# Antibody Fv design against a Bradyrhizobium DUF2635 domain-containing protein

Target, a DUF2635 domain-containing protein from an unclassified Bradyrhizobium: MKNVFVKPARDADGNPMLVRDPQTMTPLDPAGEWKPLSQFWSRRLRDADVIEAAASPATVIAPPASPAQPLG

Starting Fv, with heavy (HC) and light (LC) chains each numbered sequentially: VH: EVQLVESGGGVVQPGRSLRLSCAASGFTFSENNMHWVRQAPGRGLEWVAVIFPLGRITHYVDSVKGRFTISRDNSKNTLYLQMNSLRAEDTAVYFCASAIRRGGILEEYWGQGTLVTVSS VL: DIQMTQSPSSLSASVGDRVTITCRASQSISDDLNWYQQKPGKAPNLLIFAANSLQSGVPSRFSGSGSGTEFTLTISSLQPEDFAAYYCLQDNSYPWTFGQGTRLEIK

The two are predicted to dock like this:
């Protein structure tokens, strides 16, 4: 199954629409996320609830290699 | 004032090639899936192909796979259909179409079509 | 591929009549069924989406029903401007497929 980078479409006021991932129950990040091209996400793309976008290299930040604790 | 305008149709012999264009205006072209749909004279509608915003994801009807290539140039707001190895059965009016969200409402827009005739 | 079978192929009716056009899918397409009207020399125009949702600006005499494999477009009181071809389209899965169409003629 191919993956696609998607972000929410904008509503009439220019705000990101609320689109929840059915597996995690969390809203799609307005900056976009990688999602599988499943039936769910294909329908969101068909209906223009989400749009395909390019993943920006500048916004891809690797998580820490191990859990980091805040100082203090 | 969404507009889709097809061009590039004409009369060609079987086995030849044509490239259709669809000029888009009045919406953010680079964020929308774009479709080609065709209709042979006096016949029904046939969906031909779709291309996603980045141009990497495409789907085609089986009868055109390997012969037709859908593409887009987002810097020119233009959709293309490269049609190679044309056959008489490809004779049709070709429409471009898109579902476009305007003010939160999804609406569907079609061009007026361009005629391709494949005959000896 | 999903085959869409539309009936009747043509239909003749009078102004004021109730008209019904049906479409059958070769496998379940849930409610992913759209109805289009096309007048001669023009691009198709969306009437109904998601099986039973009326598109903005479409007269209320048009309605859709059905789910799964069998779907119906109804025109409750036929008007002279309804002379056209009508098509169903499934958009459940690629490739998308149209029914073969119904030509509606007004007496």

All structures and effects on binding described here were computed predictions, not measurements.

## Trial 1: HC F52P, HC R101V, LC D91Q

With HC F52P, HC R101V and LC D91Q, the modelled interaction got far weaker. HC Phe52 had rested on target Leu45, while HC Arg101 and LC Asp91 had formed salt bridges with target Asp49 and Arg46, respectively. Losing those charges probably hurt, but the variant could not be placed reliably and no mutation was isolated.

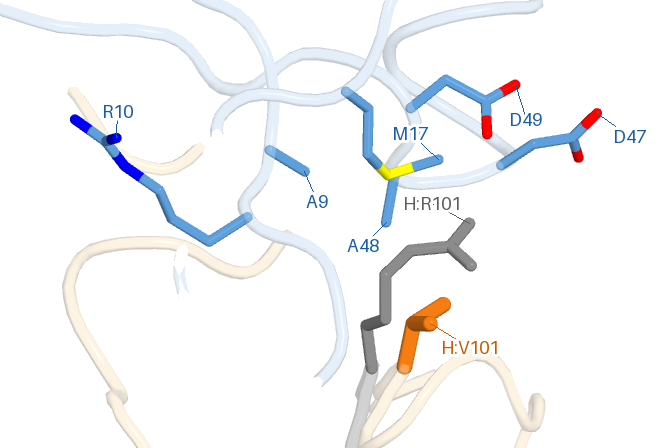
HC R101V laid onto the earlier design's pose, with the old side chain gray, the new one orange and target residues, including Met17 and Asp49, blue. Dashes in these pictures mark polar contacts in a single prediction; the discussion ignores those that don't recur across predictions.

## Trial 2: LC D32F

LC D32F came out far behind the starting design in the prediction. The aspartate, in CDR-L1, had paired with Arg43 and Arg46 on a target helix. Phenylalanine offered no negative charge, which may explain why no dependable binding mode emerged.

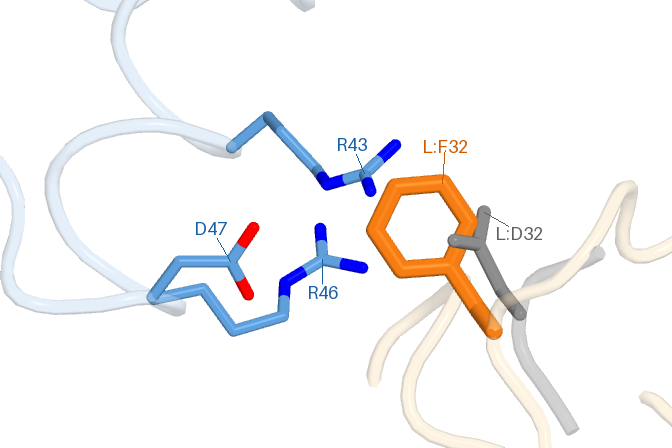
LC D32F beside target Arg43, Arg46 and Asp47.

## Trial 3: HC R102L

HC R102L was predicted to bind more tightly and became the working design. Neither side chain at this CDR-H3 position touched the target consistently, so the contacts did not explain the gain.

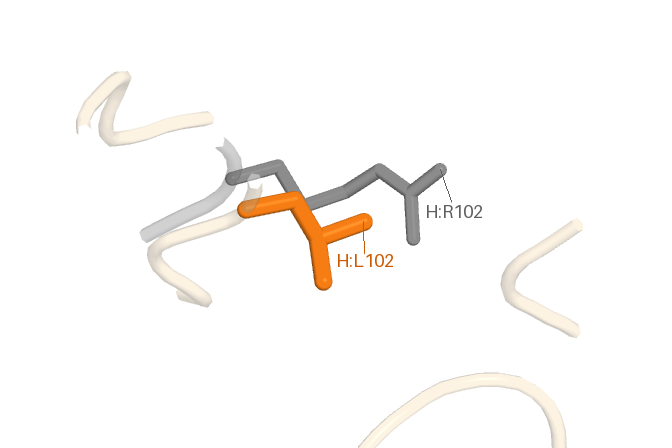
HC R102L, with no target residue near enough to draw.

## Trial 4: LC D91E

LC D91E made the modelled interaction much weaker and was dropped. Glutamate kept this CDR-L3 residue's packing, backbone hydrogen bond and salt bridge with target Arg46. Elsewhere, HC Phe52 reached target Leu37 and LC Asp31 paired with target Arg43. The contacts left the loss unexplained, though the longer side chain may have fitted poorly.

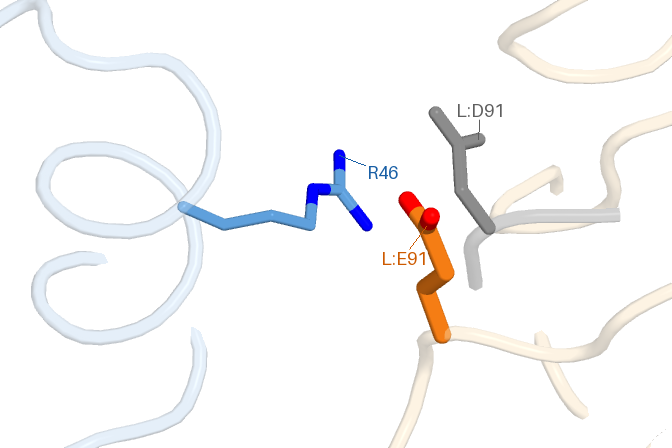
LC D91E next to target Arg46.

## Trial 5: HC G103A, HC L106I, LC W96D

Together, HC G103A, HC L106I and LC W96D fell behind the working design in the prediction. HC Ala103, like glycine, only brushed target Ala12, and HC Ile106 loosened leucine's packing on target Asp47. LC Asp96 replaced tryptophan's packing on target Arg46 with a salt bridge, but LC Asp32 and Asp91 lost theirs to that arginine, the latter turning to target Arg43. The new charge appeared to reshuffle existing pairings.

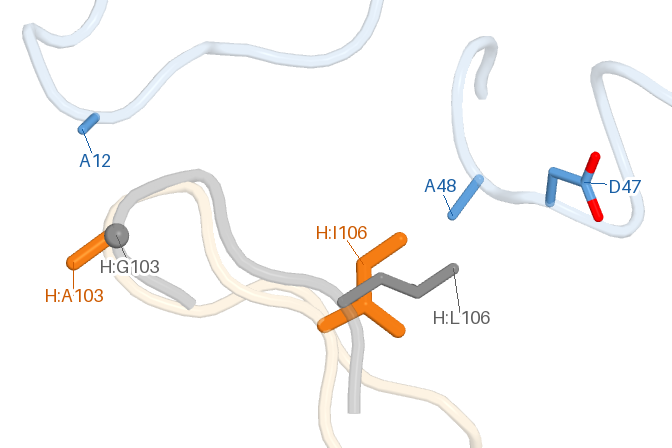
HC L106I and HC G103A with target Ala12, Asp47 and Ala48.

## Trial 6: HC L106F, LC D91Y

The pair HC L106F and LC D91Y was predicted to bind far more weakly, and its position on the target was uncertain. Aromatic rings replaced the leucine against target Asp47 and the aspartate paired with target Arg46. Added bulk or lost charge could have been responsible.

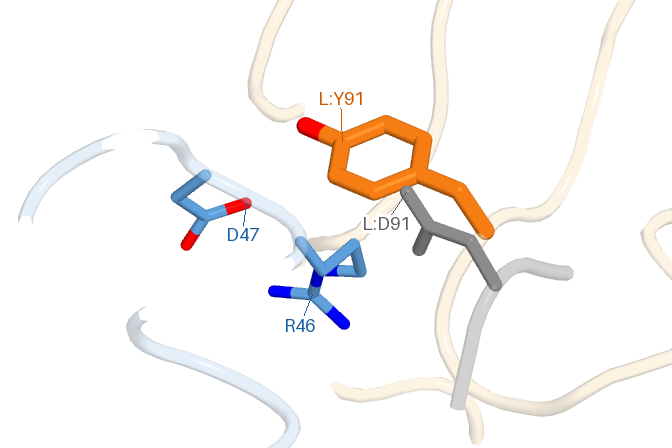
LC D91Y near target Arg46 and Asp47.

## Trial 7: HC A99K, HC G103A, HC L106I

Combining HC A99K, HC G103A and HC L106I strengthened the modelled interaction, and all three entered the working design. HC Ala99 had made no lasting contact, whereas lysine packed against target Asp47 and formed a salt bridge with it. HC Glu31 also paired with target Lys7, although HC Arg101 lost its hydrogen bond to the target Asp47 backbone. The other two mutations made only glancing contacts, as in trial 5, so the lysine was the likeliest contributor, though it was never tested alone.

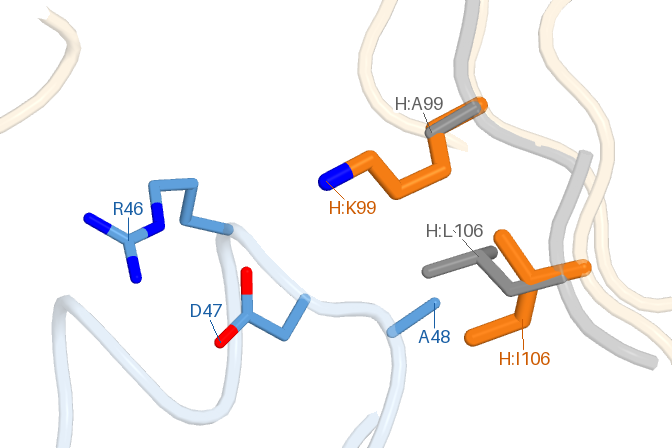
HC L106I and HC A99K with target Arg46, Asp47 and Ala48.

## Trial 8: HC R101S, LC N92L

HC R101S with LC N92L came out far behind in the prediction, without a trustworthy placement. HC Arg101 had lain against target Met17, hydrogen-bonded to the Ala48 backbone and paired with Asp49. LC Asn92 had only grazed target Gln39, Arg43 and Arg46, so the short, neutral serine was the more probable cause.

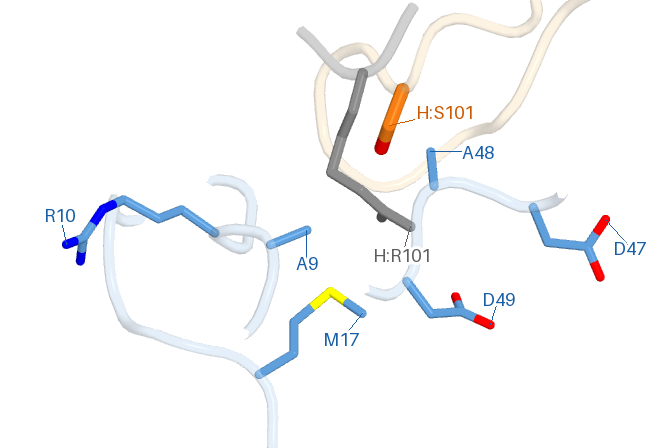
HC R101S among target residues including Met17, Ala48 and Asp49.

## Trial 9: HC A103G

The reversion HC A103G left predicted binding about the same, and the working design kept alanine. Both residues merely skimmed target Ala12, suggesting that the methyl group had contributed little in trial 7.

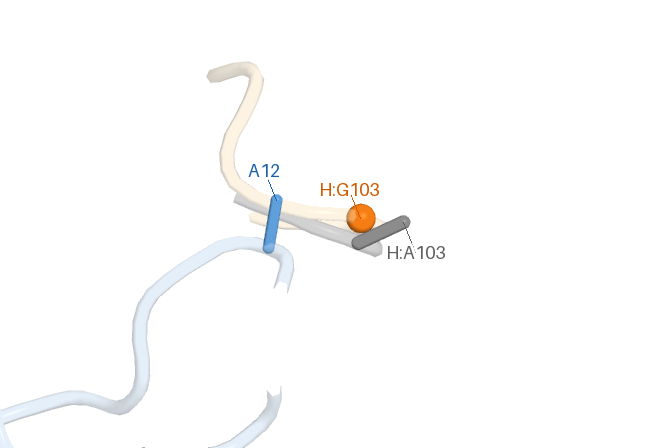
HC A103G beside target Ala12.

## Trial 10: HC L54H, HC A103L

The modelled interaction got much weaker with HC L54H and HC A103L. In CDR-H2, histidine preserved leucine's packing on target Glu52, Ala53 and Ala54 and added hydrogen bonds to the target backbone. HC Leu103 remained marginal to target Ala12. The salt bridge from HC Glu31 to target Lys7 disappeared, but the contacts did not clearly account for so large a drop.

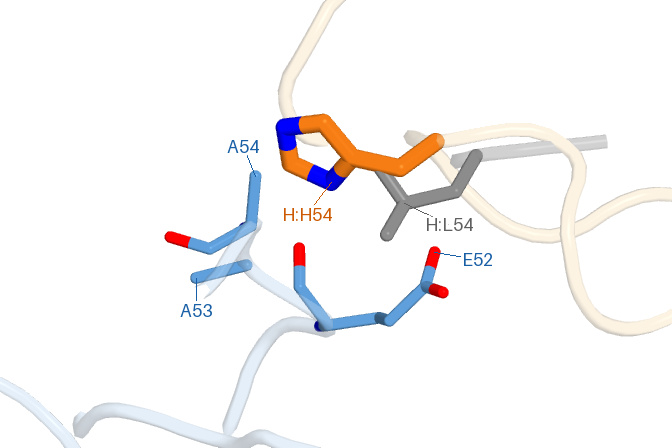
HC L54H against target Glu52, Ala53 and Ala54.

## Trial 11: HC I57M, LC S30L, LC D32E

A variant carrying HC I57M, LC S30L and LC D32E was predicted to bind far more weakly and had no well-defined pose. HC Ile57 had packed on target Val4, and LC Ser30 had sat at the edge of target Arg43. LC Glu32 kept the charge that had engaged target Arg43 and Arg46, so its length may have mattered, but either accompanying mutation could also explain the result.

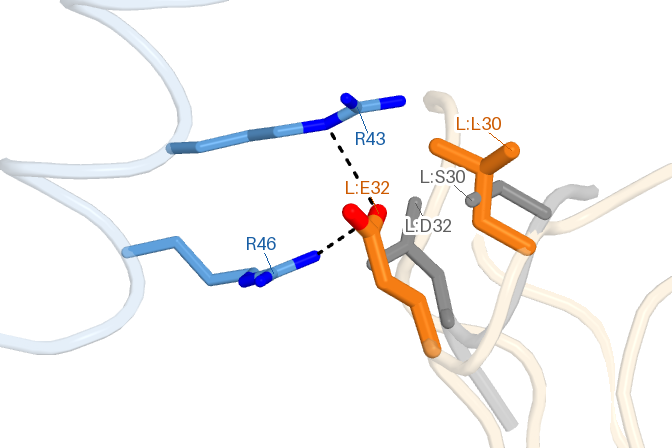
LC D32E and LC S30L near target Arg43 and Arg46.

## Trial 12: HC P53E, HC I106M

HC P53E and HC I106M finished far behind the working design in the prediction. HC Pro53 had packed on target Glu52. Glutamate added packing on target Ile51 and a hydrogen bond to the target backbone, but brought its negative charge close to Glu52. HC Met106 settled on target Ala48, while HC Lys99 stopped packing on target Asp47 and HC Glu31 lost target Lys7. Repulsion and the loss of proline's rigidity may have outweighed the new contacts.

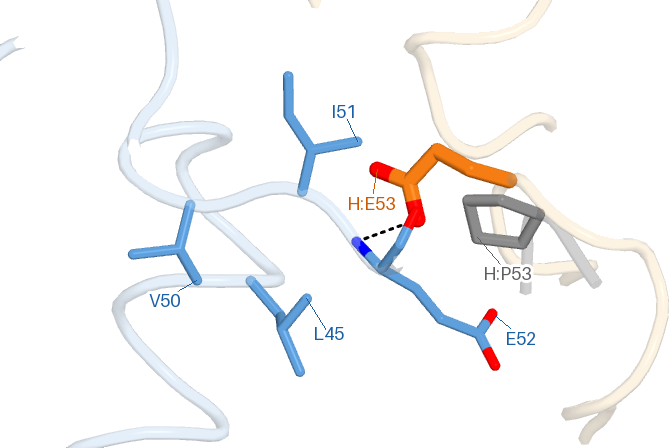
HC P53E with target Leu45, Val50, Ile51 and Glu52.

## Trial 13: HC E31Q

HC E31Q weakened the modelled interaction and was not kept. Glutamine, similar in size but neutral, retained this CDR-H1 residue's packing on target Ile51 and lost the salt bridge to target Lys7. This suggested that the charge itself was useful.

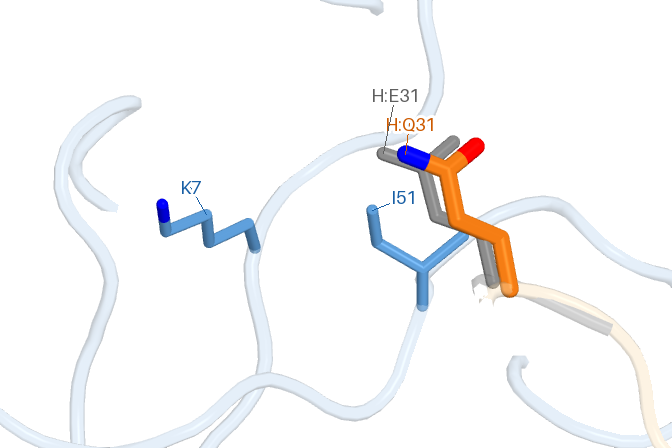
HC E31Q beside target Lys7 and Ile51.

## Trial 14: HC P53H, HC R101Y, LC S30N

Predicted binding was far weaker with HC P53H, HC R101Y and LC S30N, and the complex could not be modelled with confidence. The mutations replaced the proline against target Glu52, the arginine paired with target Asp49 and a peripheral serine near target Arg43. As in trials 1 and 8, removing HC Arg101 was a plausible but unisolated cause.

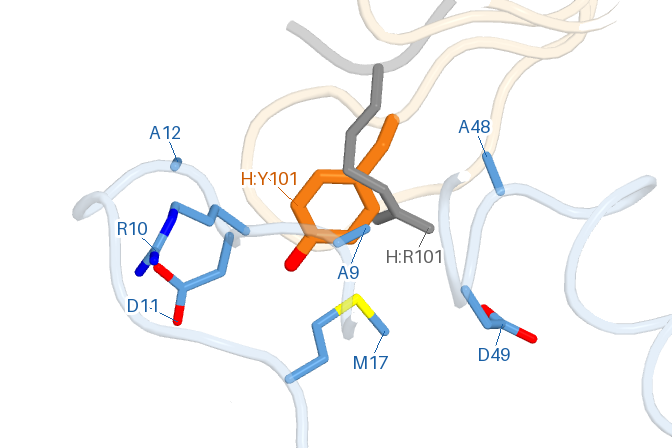
HC R101Y among target residues including Asp11, Met17 and Asp49.

## Trial 15: HC E31R

HC E31R was predicted to bind much more weakly. Arginine still packed on target Ile51 but could not pair with target Lys7. The drop exceeded that for glutamine, consistent with this position preferring negative charge to neutral, and neutral to positive.

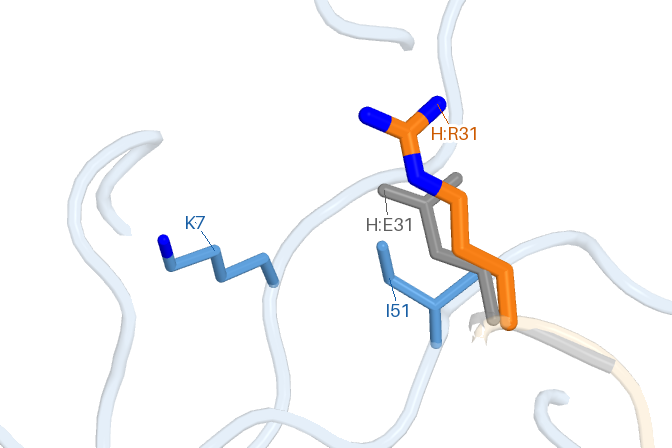
HC E31R beside target Lys7 and Ile51.

## Trial 16: HC F52H, HC L54F

With HC F52H and HC L54F, the design came out far behind in the prediction. HC His52 contacted target Leu37, whereas phenylalanine had lain against target Glu52. HC Phe54 kept the packing on target Glu52, Ala53 and Ala54 but lost the backbone hydrogen bond to Glu52. HC Glu31 also parted from target Lys7. Together with trial 10, this hinted that rings fitted poorly at HC position 54.

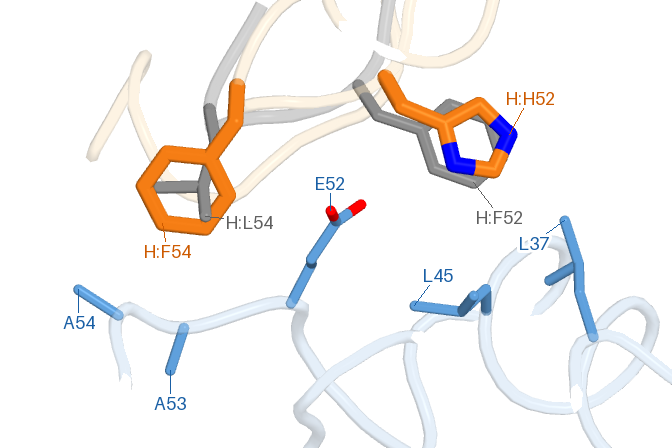
HC L54F and HC F52H with target Leu37, Leu45, Glu52, Ala53 and Ala54.

## Trial 17: HC R56D, LC W96D

HC R56D with LC W96D made the modelled interaction stronger, and both were carried forward. HC Asp56 traded a salt bridge with target Glu52 for a like-charge approach, which did not explain the gain. LC Asp96 again took over the pairing with target Arg46 from LC Asp32 and Asp91. HC Ile57 gained packing on target Lys2, and HC Lys99 hydrogen-bonded to the target Arg46 backbone while nearing positively charged Arg43. Since LC W96D had also appeared in trial 5, its value may have depended on HC Lys99, or the gain may have come from HC Asp56.

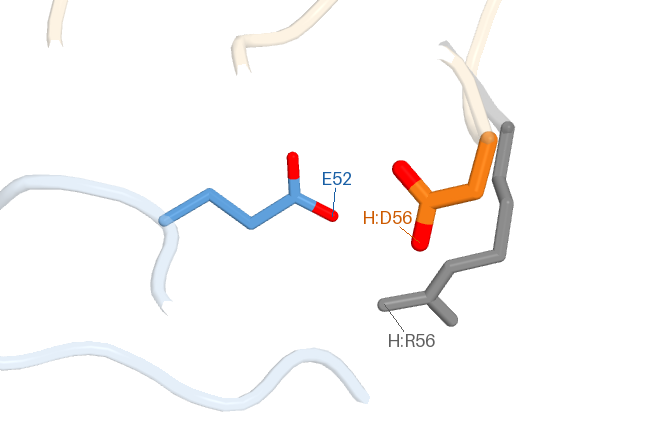
HC R56D next to target Glu52.

## Resulting design

The best design came from trial 17 and carried HC R56D, A99K, R102L, G103A and L106I, plus LC W96D. It was predicted to bind far more tightly than the start, with a confidently modelled interface.

Final sequence: VH: EVQLVESGGGVVQPGRSLRLSCAASGFTFSENNMHWVRQAPGRGLEWVAVIFPLGDITHYVDSVKGRFTISRDNSKNTLYLQMNSLRAEDTAVYFCASKIRLAGIIEEYWGQGTLVTVSS VL: DIQMTQSPSSLSASVGDRVTITCRASQSISDDLNWYQQKPGKAPNLLIFAANSLQSGVPSRFSGSGSGTEFTLTISSLQPEDFAAYYCLQDNSYPDTFGQGTRLEIK

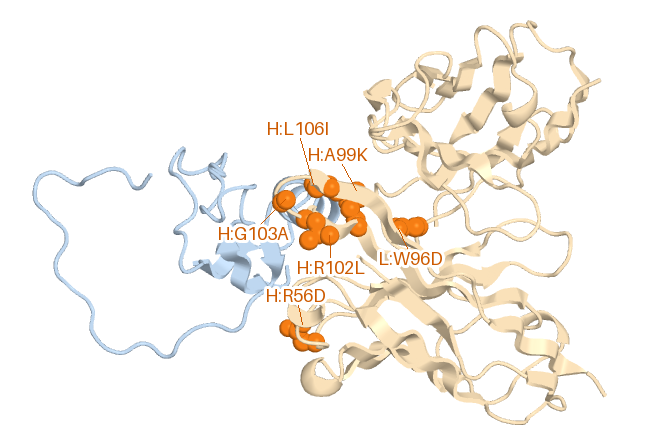
The final complex, with the target pale blue, the binder pale orange and side chains that differ from the start as orange spheres.

## What the target wants from a binder

The predictions favored acidic light-chain residues facing the target's helical arginines: LC Asp32 and Asp91 at Arg43, and LC Asp96 at Arg46, where LC Tyr94 also packed. CDR-H3 supplied the opposite charge, with HC Lys99 at target Asp47 and HC Arg101 at target Asp49 and Met17.

Around target Ile51 to Ala54, they favored packing by HC Phe52, Pro53 and Leu54. They also preferred glutamate at HC position 31, although its salt bridge to target Lys7 was not evident in the final model. Leucine was preferred to arginine at HC position 102, and either glycine or alanine suited HC position 103.

The predictions argued most directly against glutamate at LC position 91, phenylalanine at LC position 32, and a neutral or positive residue at HC position 31. Replacing HC Arg101 or altering HC positions 52 to 54 also fared badly, though only ever in combinations. Extra contacts, or keeping the same charge, did not guarantee tighter predicted binding.